A lone histidine, set in a loop among leucines, a proline and a valine, marks the binding site on this Rieske domain-containing protein from Porphyromonas. Facing it is a 64-residue minibinder made of two helices.

Target sequence: MRRWVSLFVLLFALFSCGEQGVELEVEHPLRRLPIALRVSLDHEGRVLLEPYSYMLYERPLYHGERLGYMGVVVVHGVGEQYAAYDLACPYCWPTEAAVVPSLNSAKGVVIAECAECHTVYDLALGLAHPVAGPGSYPLLEYRAYRRGSQLWIE

Starting binder: SLDEKLEFYYKIIIFLIKIAKKIRRKLKKKPTKKYKEAFEKVYKIAKKILLEFKELYKIRKALA

This is the structural model for those sequences.
């Protein structure tokens, strides 16, 4: 019990140190682009109803779709958490290298690996954090939210 | 029960993800070794709990 309070106090102390100036070297290498994608969970996006599933959107199929730098992976994470990430590998940027998502069914883990630098990103927790390889930045994240039977990516 | 254990793990996972996101936002503004280590620790804990959650979920699915 007292260890929980110590952990919270430590976390609060970290939050109170926010007076430093702008840190340009920590900026994500990719600037956010306009994105416009809607997914029907009743139709083409039905696979996304399964937890830890994913879908790839590599090319616009409908008028007005915009898919960022190299396309989008949409992930159904823990519970009702949906997330969307650009496929562009931040470590390789500005060299265009797309990550390749895969599902390890035995462990229920959704990952994405860059074929060029071999950075592995963990998509299952909704963080897209690199867990192996040389990369240090997460995948570029887009907002994903559910509206009834649709998922809106923006 | 198994269902109560699953809901408890889910709530802890969501809480830890929120903390990890807050630390990551701090890292963008102030990239200290302390914040990086805190993020990695929270992430590792969340991952361990997620893997346990998935194993329990498989057991419940098999019993259904």
């Amino acid at each position: 019990m007292r260890r929980w309070v110590s952990l919270f106090v430590l976390l609060f102390a970290l939050f109170s140190c926010g007076e430093q100036g702008v840190e340009l070297e920590v900026e994500h290498p990719l600037r956010r682009l306009p994105i416009a994608l809607r997914v029907s969970l009743d139709h083409e996006g039905r696979v996304l109803l399964e937890p830890y599933s994913y879908m790839l959107y590599e090319r616009p199929l409908y008028h007005g779709e915009r898919l960022g730098y190299m396309g989008v992976v949409v992930v159904h994470g823990v519970g009702e958490q949906y997330a969307a990430y650009d496929l562009a590998c931040p470590y390789c940027w500005p060299t265009e290298a797309a990550v390749v998502p895969s599902l390890n069914s035995a462990k229920g883990v959704v990952i994405a690996e860059c074929a060029e630098c071999h950075t592995v990103y963990d998509l299952a927790l909704g963080l897209a954090h690199p867990v192996a390889g040389p990369g240090s930045y997460p995948l570029l994240e887009y907002r994903a939210y559910r509206r009834g039977s649709q998922l809106w990516i923006e | 029960s198994l269902d109560e254990k699953l809901e408890f793990y889910y709530k802890i996972i969501i809480f830890l993800i929120k903390i990890a996101k807050k630390i990551r936002r701090k890292l963008k503004k102030k990239p200290t070794k302390k914040y990086k280590e805190a993020f990695e620790k929270v992430y590792k804990i969340a991952k361990k709990i997620l893997l346990e959650f998935k194993e329990l979920y498989k057991i419940r699915k098999a019993l259904a």

The structures and binding outcomes here are all predictions, with no laboratory measurements behind them. Every mutation is in the binder, and each variant is built on and compared with the running best, initially the starting design.

Problem: What does Tyr43Phe, in the second helix, do?

Solution: Predicted binding is far stronger, and this variant becomes the running best. Both rings lie against target Asp122, Leu125, Leu127, His129 and Val131, but phenylalanine gives up tyrosine's hydrogen bond to Asp122. The pose shifts, and binder Lys47 loses its salt bridge to that aspartate. Burying a hydroxyl in this largely greasy patch may cost more in lost hydration than its hydrogen bond repays.

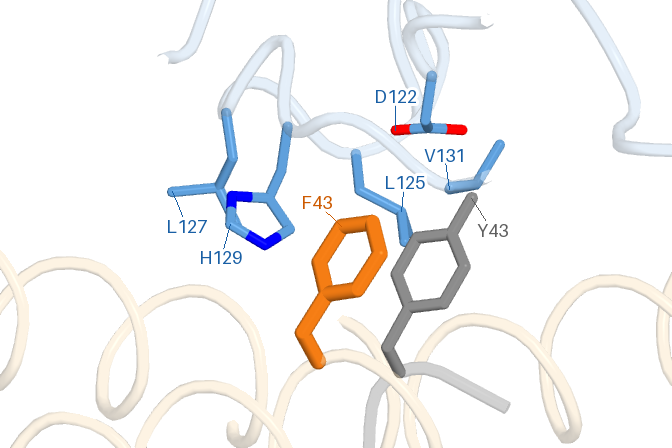
Tyr43Phe, with the old side chain gray, the new one orange, and target Asp122, Leu125, Leu127, His129 and Val131 blue. In every panel, a dashed line is a polar contact in that particular model; the text goes by what most predictions agree on, which may be fewer bonds.

Problem: How do Lys47Tyr and Lys54Met, further along that helix, fare together?

Solution: Computed binding goes up, and both join the running best. Lys47 touches target Val131 and hydrogen-bonds to the Lys107 backbone, whereas Tyr47 covers Asp122, Leu125 and Val131 in a shifted pose. Met54 keeps its lysine's partners, target Tyr52 and Val109. Uncharged side chains plausibly suit these surfaces better, though neither mutation can take sole credit.

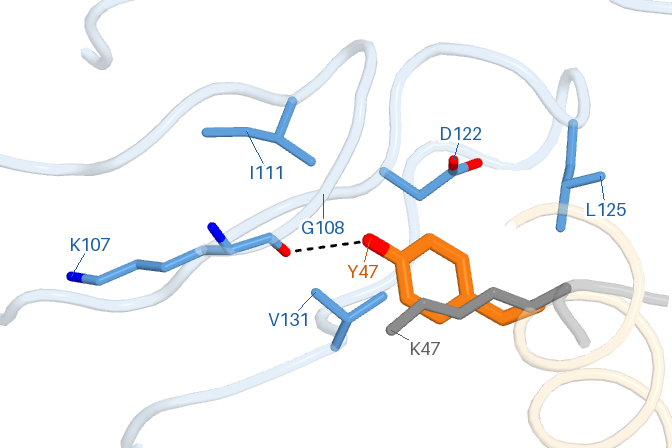
Lys47Tyr beside target Lys107, Asp122, Leu125 and Val131.

Problem: Does Ile13Leu, in the first helix, make a difference?

Solution: Predicted binding is about the same, so the running best stands. Isoleucine grazes target Val78 and Leu125, while leucine, the same size but differently branched, rests more fully on Val78.

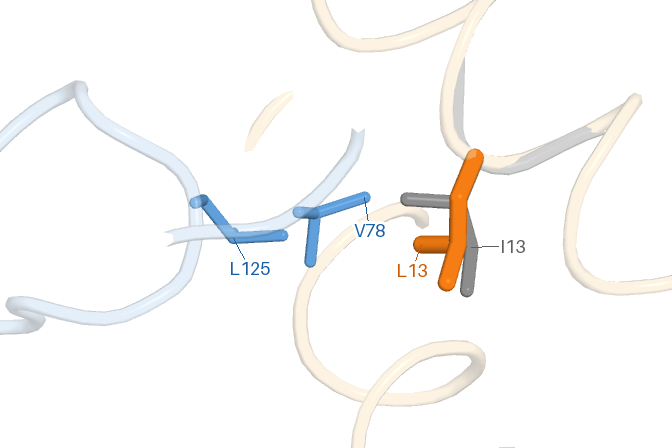
Ile13Leu with target Val78 and Leu125.

Problem: What about Tyr57Met and Lys61Arg, near the binder's C-terminus?

Solution: Computed binding holds level, and neither is kept. Tyr57's contact with target Tyr52 and Lys61's salt bridge to target Glu50 both disappear, and the replacements find no lasting partners. This end of the helix seems to contribute little.

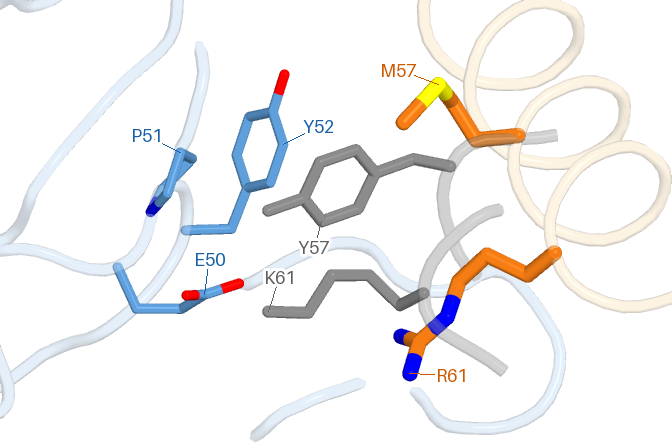
Tyr57Met and Lys61Arg near target Glu50, Pro51 and Tyr52.

Problem: What follows from Tyr10Met and Lys21Arg in the first helix?

Solution: The prediction hardly moves, leaving the running best in place. Met10 still touches target Val78 but loses tyrosine's hydrogen bond to the Gly79 backbone. Arg21 trades a hydrogen bond to target Gln81 for one to the Gly126 backbone and a salt bridge with Glu141. Gains and losses may cancel.

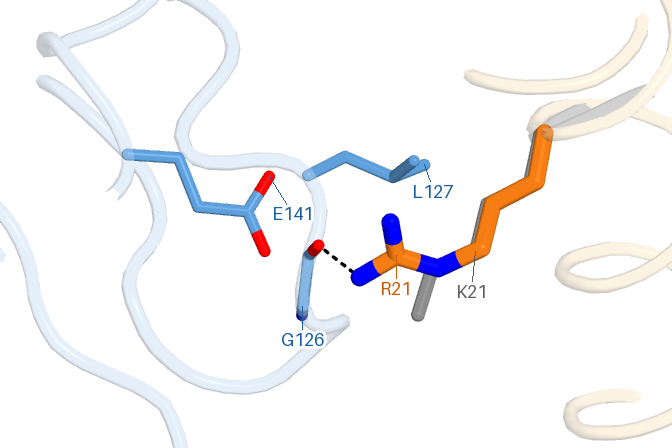
Lys21Arg with target Gly126, Leu127 and Glu141.

Problem: How does a variant combining Tyr10Glu, Ile14Glu, Glu40Lys and Met54Val compare?

Solution: Its predicted binding is much weaker. Both new glutamates form hydrogen bonds but give up contact with target Val78. Lys40 leaves target His129 for a salt bridge with target Glu23, and Val54 no longer reaches target Tyr52. The pose shifts, and binder Arg24 releases target Leu127. The new polar links apparently cannot replace the lost packing.

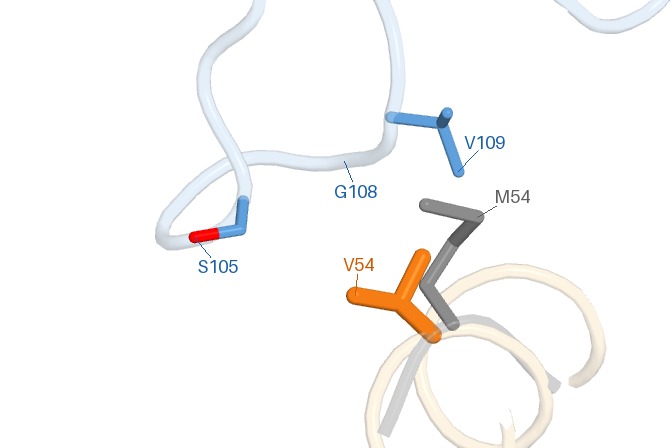
Met54Val near target Ser105, Gly108 and Val109.

Problem: What happens with Phe43Tyr and Phe53Ser, both in the second helix?

Solution: Computed binding goes down sharply. Tyr43 restores the hydrogen bond to target Asp122, while little Ser53 only brushes target Tyr52, which phenylalanine leans against. The pose also shifts. This fits a penalty for the hydroxyl at 43, although losing the ring at 53 may add to it.

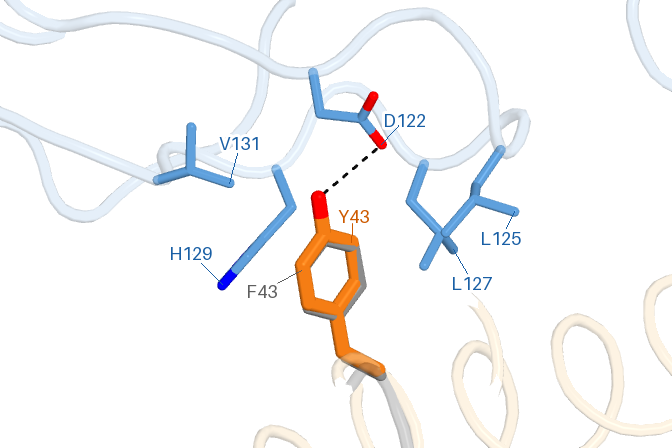
Phe43Tyr among target Asp122, Leu125, Leu127, His129 and Val131.

Problem: What is the effect of Tyr47Gln alone?

Solution: Predicted binding is weaker. In a shifted pose, glutamine keeps target Val131 and hydrogen-bonds to the Lys107 backbone, much as lysine does here, but loses Asp122 and Leu125. The ring's broad coverage appears to be worth more than that bond.

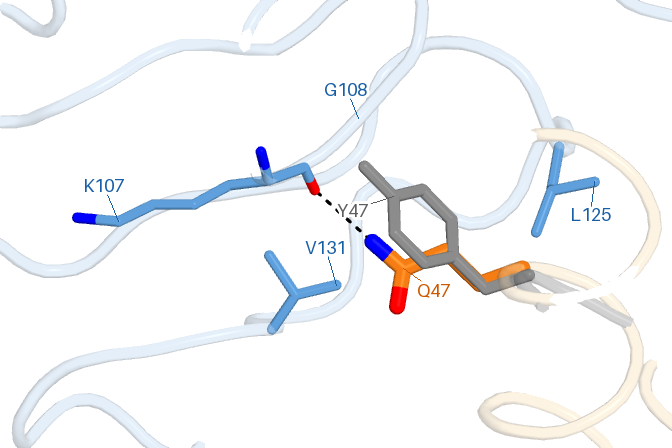
Tyr47Gln with target Lys107, Gly108, Leu125 and Val131.

Problem: Does Lys58Asn, late in the second helix, matter?

Solution: Computed binding is essentially unchanged, as is the running best. Lysine has no stable partner, while asparagine hydrogen-bonds to the backbone of target Lys107. Such a bond may simply replace one with water.

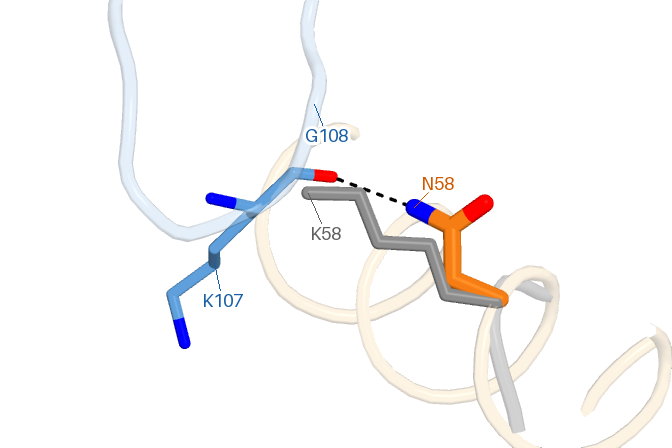
Lys58Asn beside target Lys107 and Gly108.

Problem: Where do Phe43Leu and Tyr57Phe take the design?

Solution: Computed binding goes down. Phe57 preserves the contact with target Tyr52, but Leu43 reaches only His129 of the target patch that phenylalanine spans. Binder Arg24 and Glu40 also lose their hydrogen bonds to the target. The smaller side chain at 43 is the likelier cause, though it is not tested alone.

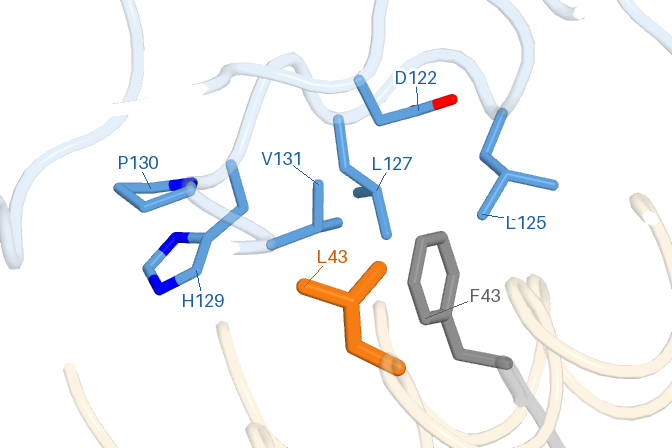
Phe43Leu facing target Asp122, Leu125, Leu127, His129 and Val131.

Problem: How about Ala20Phe with Arg24Lys, in the first helix?

Solution: This pair makes predicted binding far weaker. Phe20 touches target Leu127 more than alanine does, but Lys24 loses arginine's hydrogen bond to that residue's backbone and most of its contact. Lysine may lack the reach of arginine, or the new ring may crowd the loop.

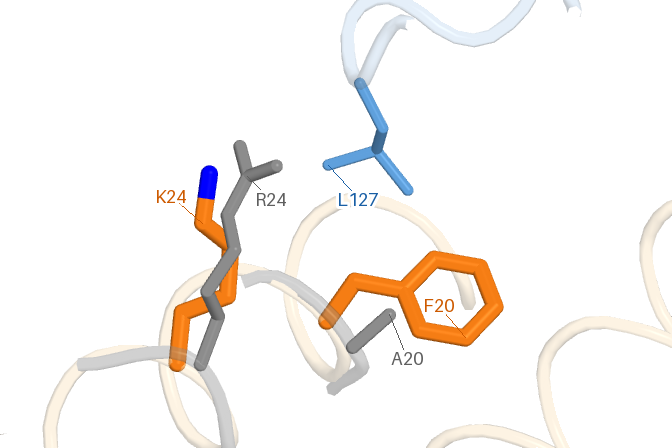
Ala20Phe and Arg24Lys around target Leu127.

Problem: What comes of Glu40Gln, Phe43Asn, Tyr47Trp and Tyr57Leu together?

Solution: The result is weaker predicted binding. Trp47 extends its reach to target Val109 and Ile111, but Asn43 loses Asp122, Leu125 and Val131. Gln40 drops the hydrogen bond to target His129, Leu57 scarcely meets target Tyr52, and the pose shifts. Any benefit from the larger ring seems outweighed.

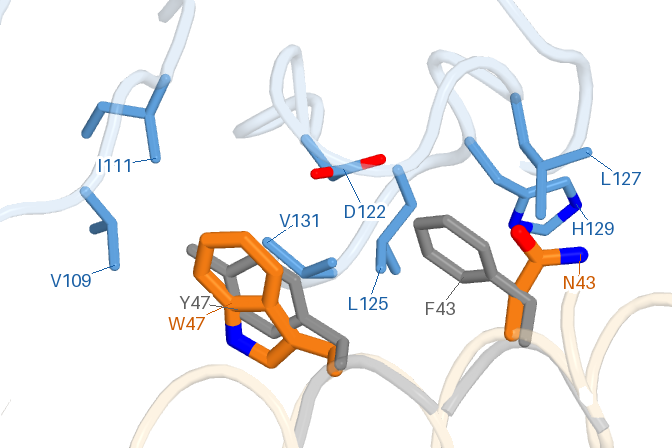
Tyr47Trp and Phe43Asn with target Val109, Ile111, Asp122, Leu125 and His129.

Problem: How does Phe43Tyr behave alongside Phe53Ile?

Solution: Computed binding falls steeply. Tyr43 again hydrogen-bonds to target Asp122, and Ile53 only skims target Tyr52 and Val78. Keeping position 53 hydrophobic does not rescue the variant, which again casts suspicion on the hydroxyl at 43.

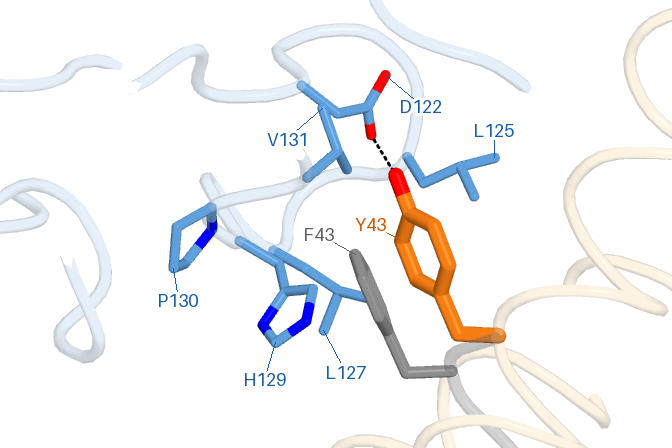
Phe43Tyr against target Asp122, Leu125, Leu127, His129, Pro130 and Val131.

Problem: What do Tyr10Glu, Ile13Leu, Lys36Leu and Lys58Asn do across the two helices?

Solution: Predicted binding is stronger, and all four pass into the running best. Leu13 settles against target Val78, while Glu10 loses tyrosine's hold on Val78 and Gly79. Leu36 just brushes target Leu24, as Asn58 does target Lys107 and Gly108. Binder Leu50 gains contact with target Val109. These contacts do not clearly explain the gain, and Ile13Leu and Lys58Asn are each neutral alone.

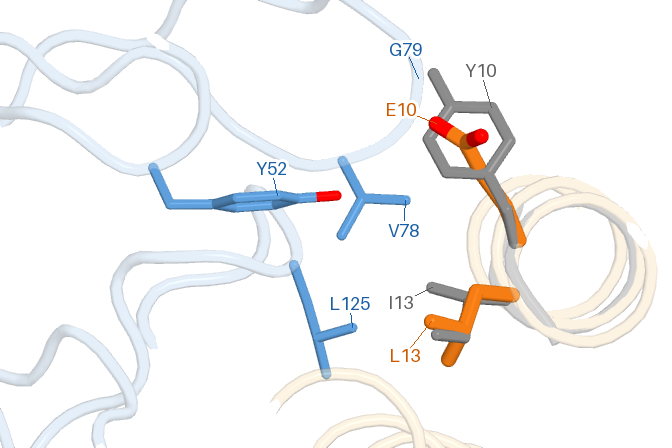
Tyr10Glu and Ile13Leu near target Tyr52, Val78, Gly79 and Leu125.

Problem: What does Ile23Trp do in the first helix?

Solution: Computed binding stays about level, and isoleucine remains. Neither side chain makes lasting contact with the target, so the extra bulk probably lies outside the interface.

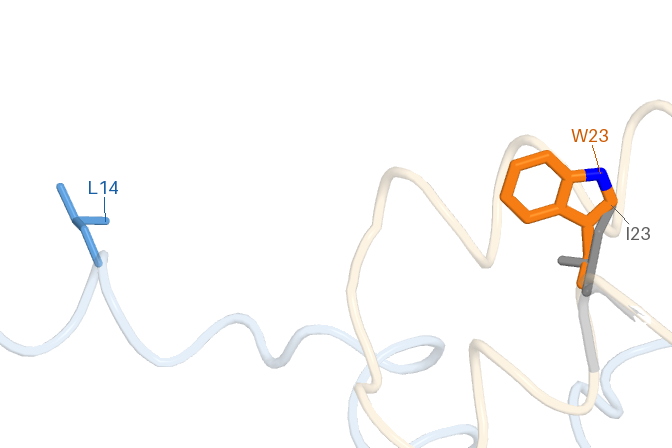
Ile23Trp with target Leu14.

Problem: How does Met54Phe compare?

Solution: Predicted binding is much the same, so methionine stays. The ring keeps target Tyr52 and Val109 and adds Gly108, suggesting that either large nonpolar side chain covers this spot adequately.

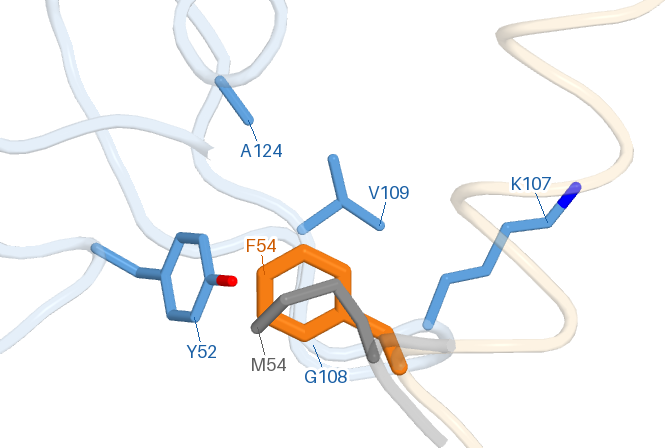
Met54Phe beside target Tyr52, Gly108 and Val109.

Problem: Do Phe53Tyr and Asn58Glu change the picture?

Solution: There is no clear change in computed binding, and neither is carried forward. Tyr53 stays against target Tyr52 and adds a hydrogen bond to it, while Glu58 loses asparagine's faint contacts. Again, an extra hydrogen bond brings no evident reward.

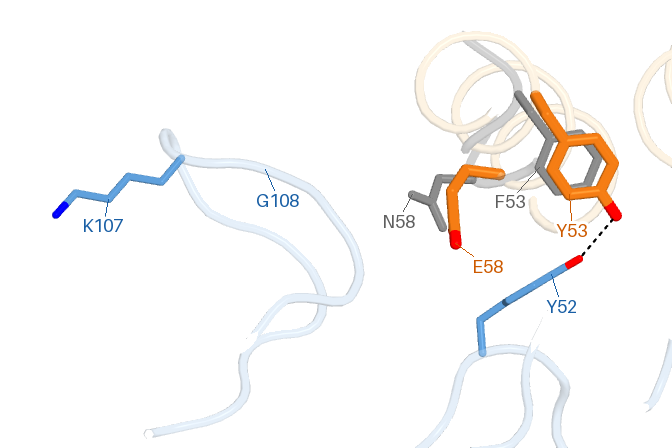
Phe53Tyr and Asn58Glu with target Tyr52, Lys107 and Gly108.

Problem: What results from Leu13Gly, Leu16Phe, Ala38Lys and Leu51Trp?

Solution: Predicted binding is far weaker. Gly13 has no side chain to offer target Val78, and glycine may also loosen the helix. Positions 16 and 38 stay off the target, while Trp51 adds target Gly108 to leucine's partners, Lys107 and Val109. No single mutation can be assigned the loss.

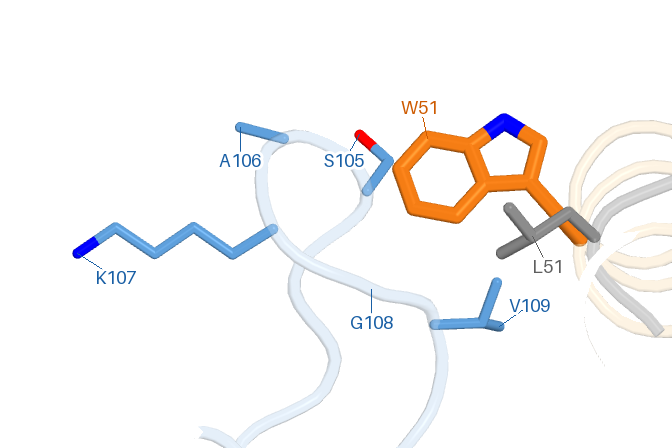
Leu51Trp by target Lys107, Gly108 and Val109.

Problem: What happens with Leu16Tyr, in the first helix?

Solution: Computed binding goes down a long way. Leucine has no regular target contact, whereas tyrosine touches target Gly126 and His129 and hydrogen-bonds to His129 and the Leu127 backbone. These contacts belong to a different pose, however, so they probably come at the expense of a better overall fit.

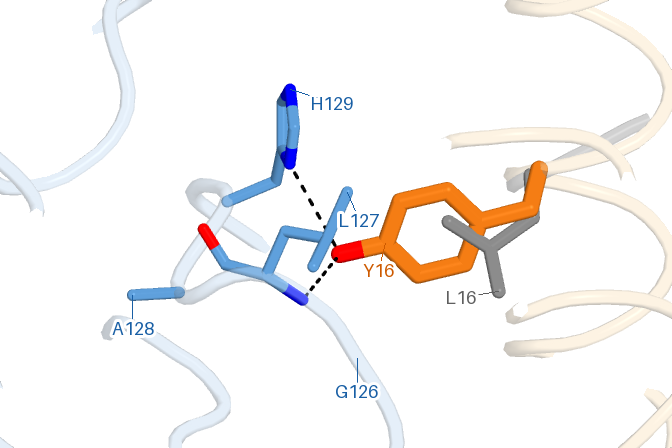
Leu16Tyr with target Gly126, Leu127, Ala128 and His129.

The overall best design carries Tyr10Glu, Ile13Leu, Lys36Leu, Tyr43Phe, Lys47Tyr, Lys54Met and Lys58Asn. Its predicted binding is far stronger than the starting design's, and its interface is modelled with confidence.

Final binder: SLDEKLEFYEKILIFLIKIAKKIRRKLKKKPTKKYLEAFEKVFKIAYKILLEFMELYNIRKALA

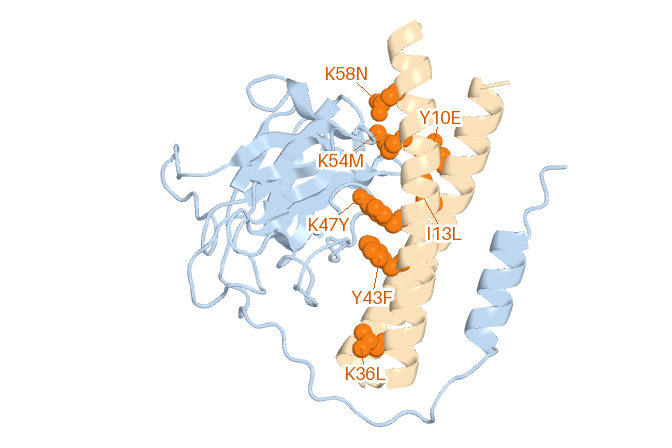
The final complex, with the target pale blue, the binder pale orange and side chains that differ from the start as orange spheres.

The predictions favor a binder that lays two rings over the target surface around Asp122, Leu125 and Val131. Binder position 43 does best with phenylalanine, which also reaches target Leu127 and His129, and position 47 prefers tyrosine to glutamine. Beside them, the best model has binder Arg24 hydrogen-bonded to the target's Leu127 backbone and binder Glu40 to target His129, although neither is mutated alone. Nonpolar side chains complete the interface: binder Leu13 and Ile17 on target Val78, binder Leu50 and Leu51 on target Val109, and methionine or phenylalanine at 54 against target Tyr52.

The predictions disfavor a hydroxyl at 43, tyrosine at 16, and combinations that shrink residue 43 or strip packing from target Val78. Positions 23, 57, 58 and 61 look more forgiving. On this target, preserving nonpolar coverage appears to serve computed binding better than adding hydrogen bonds.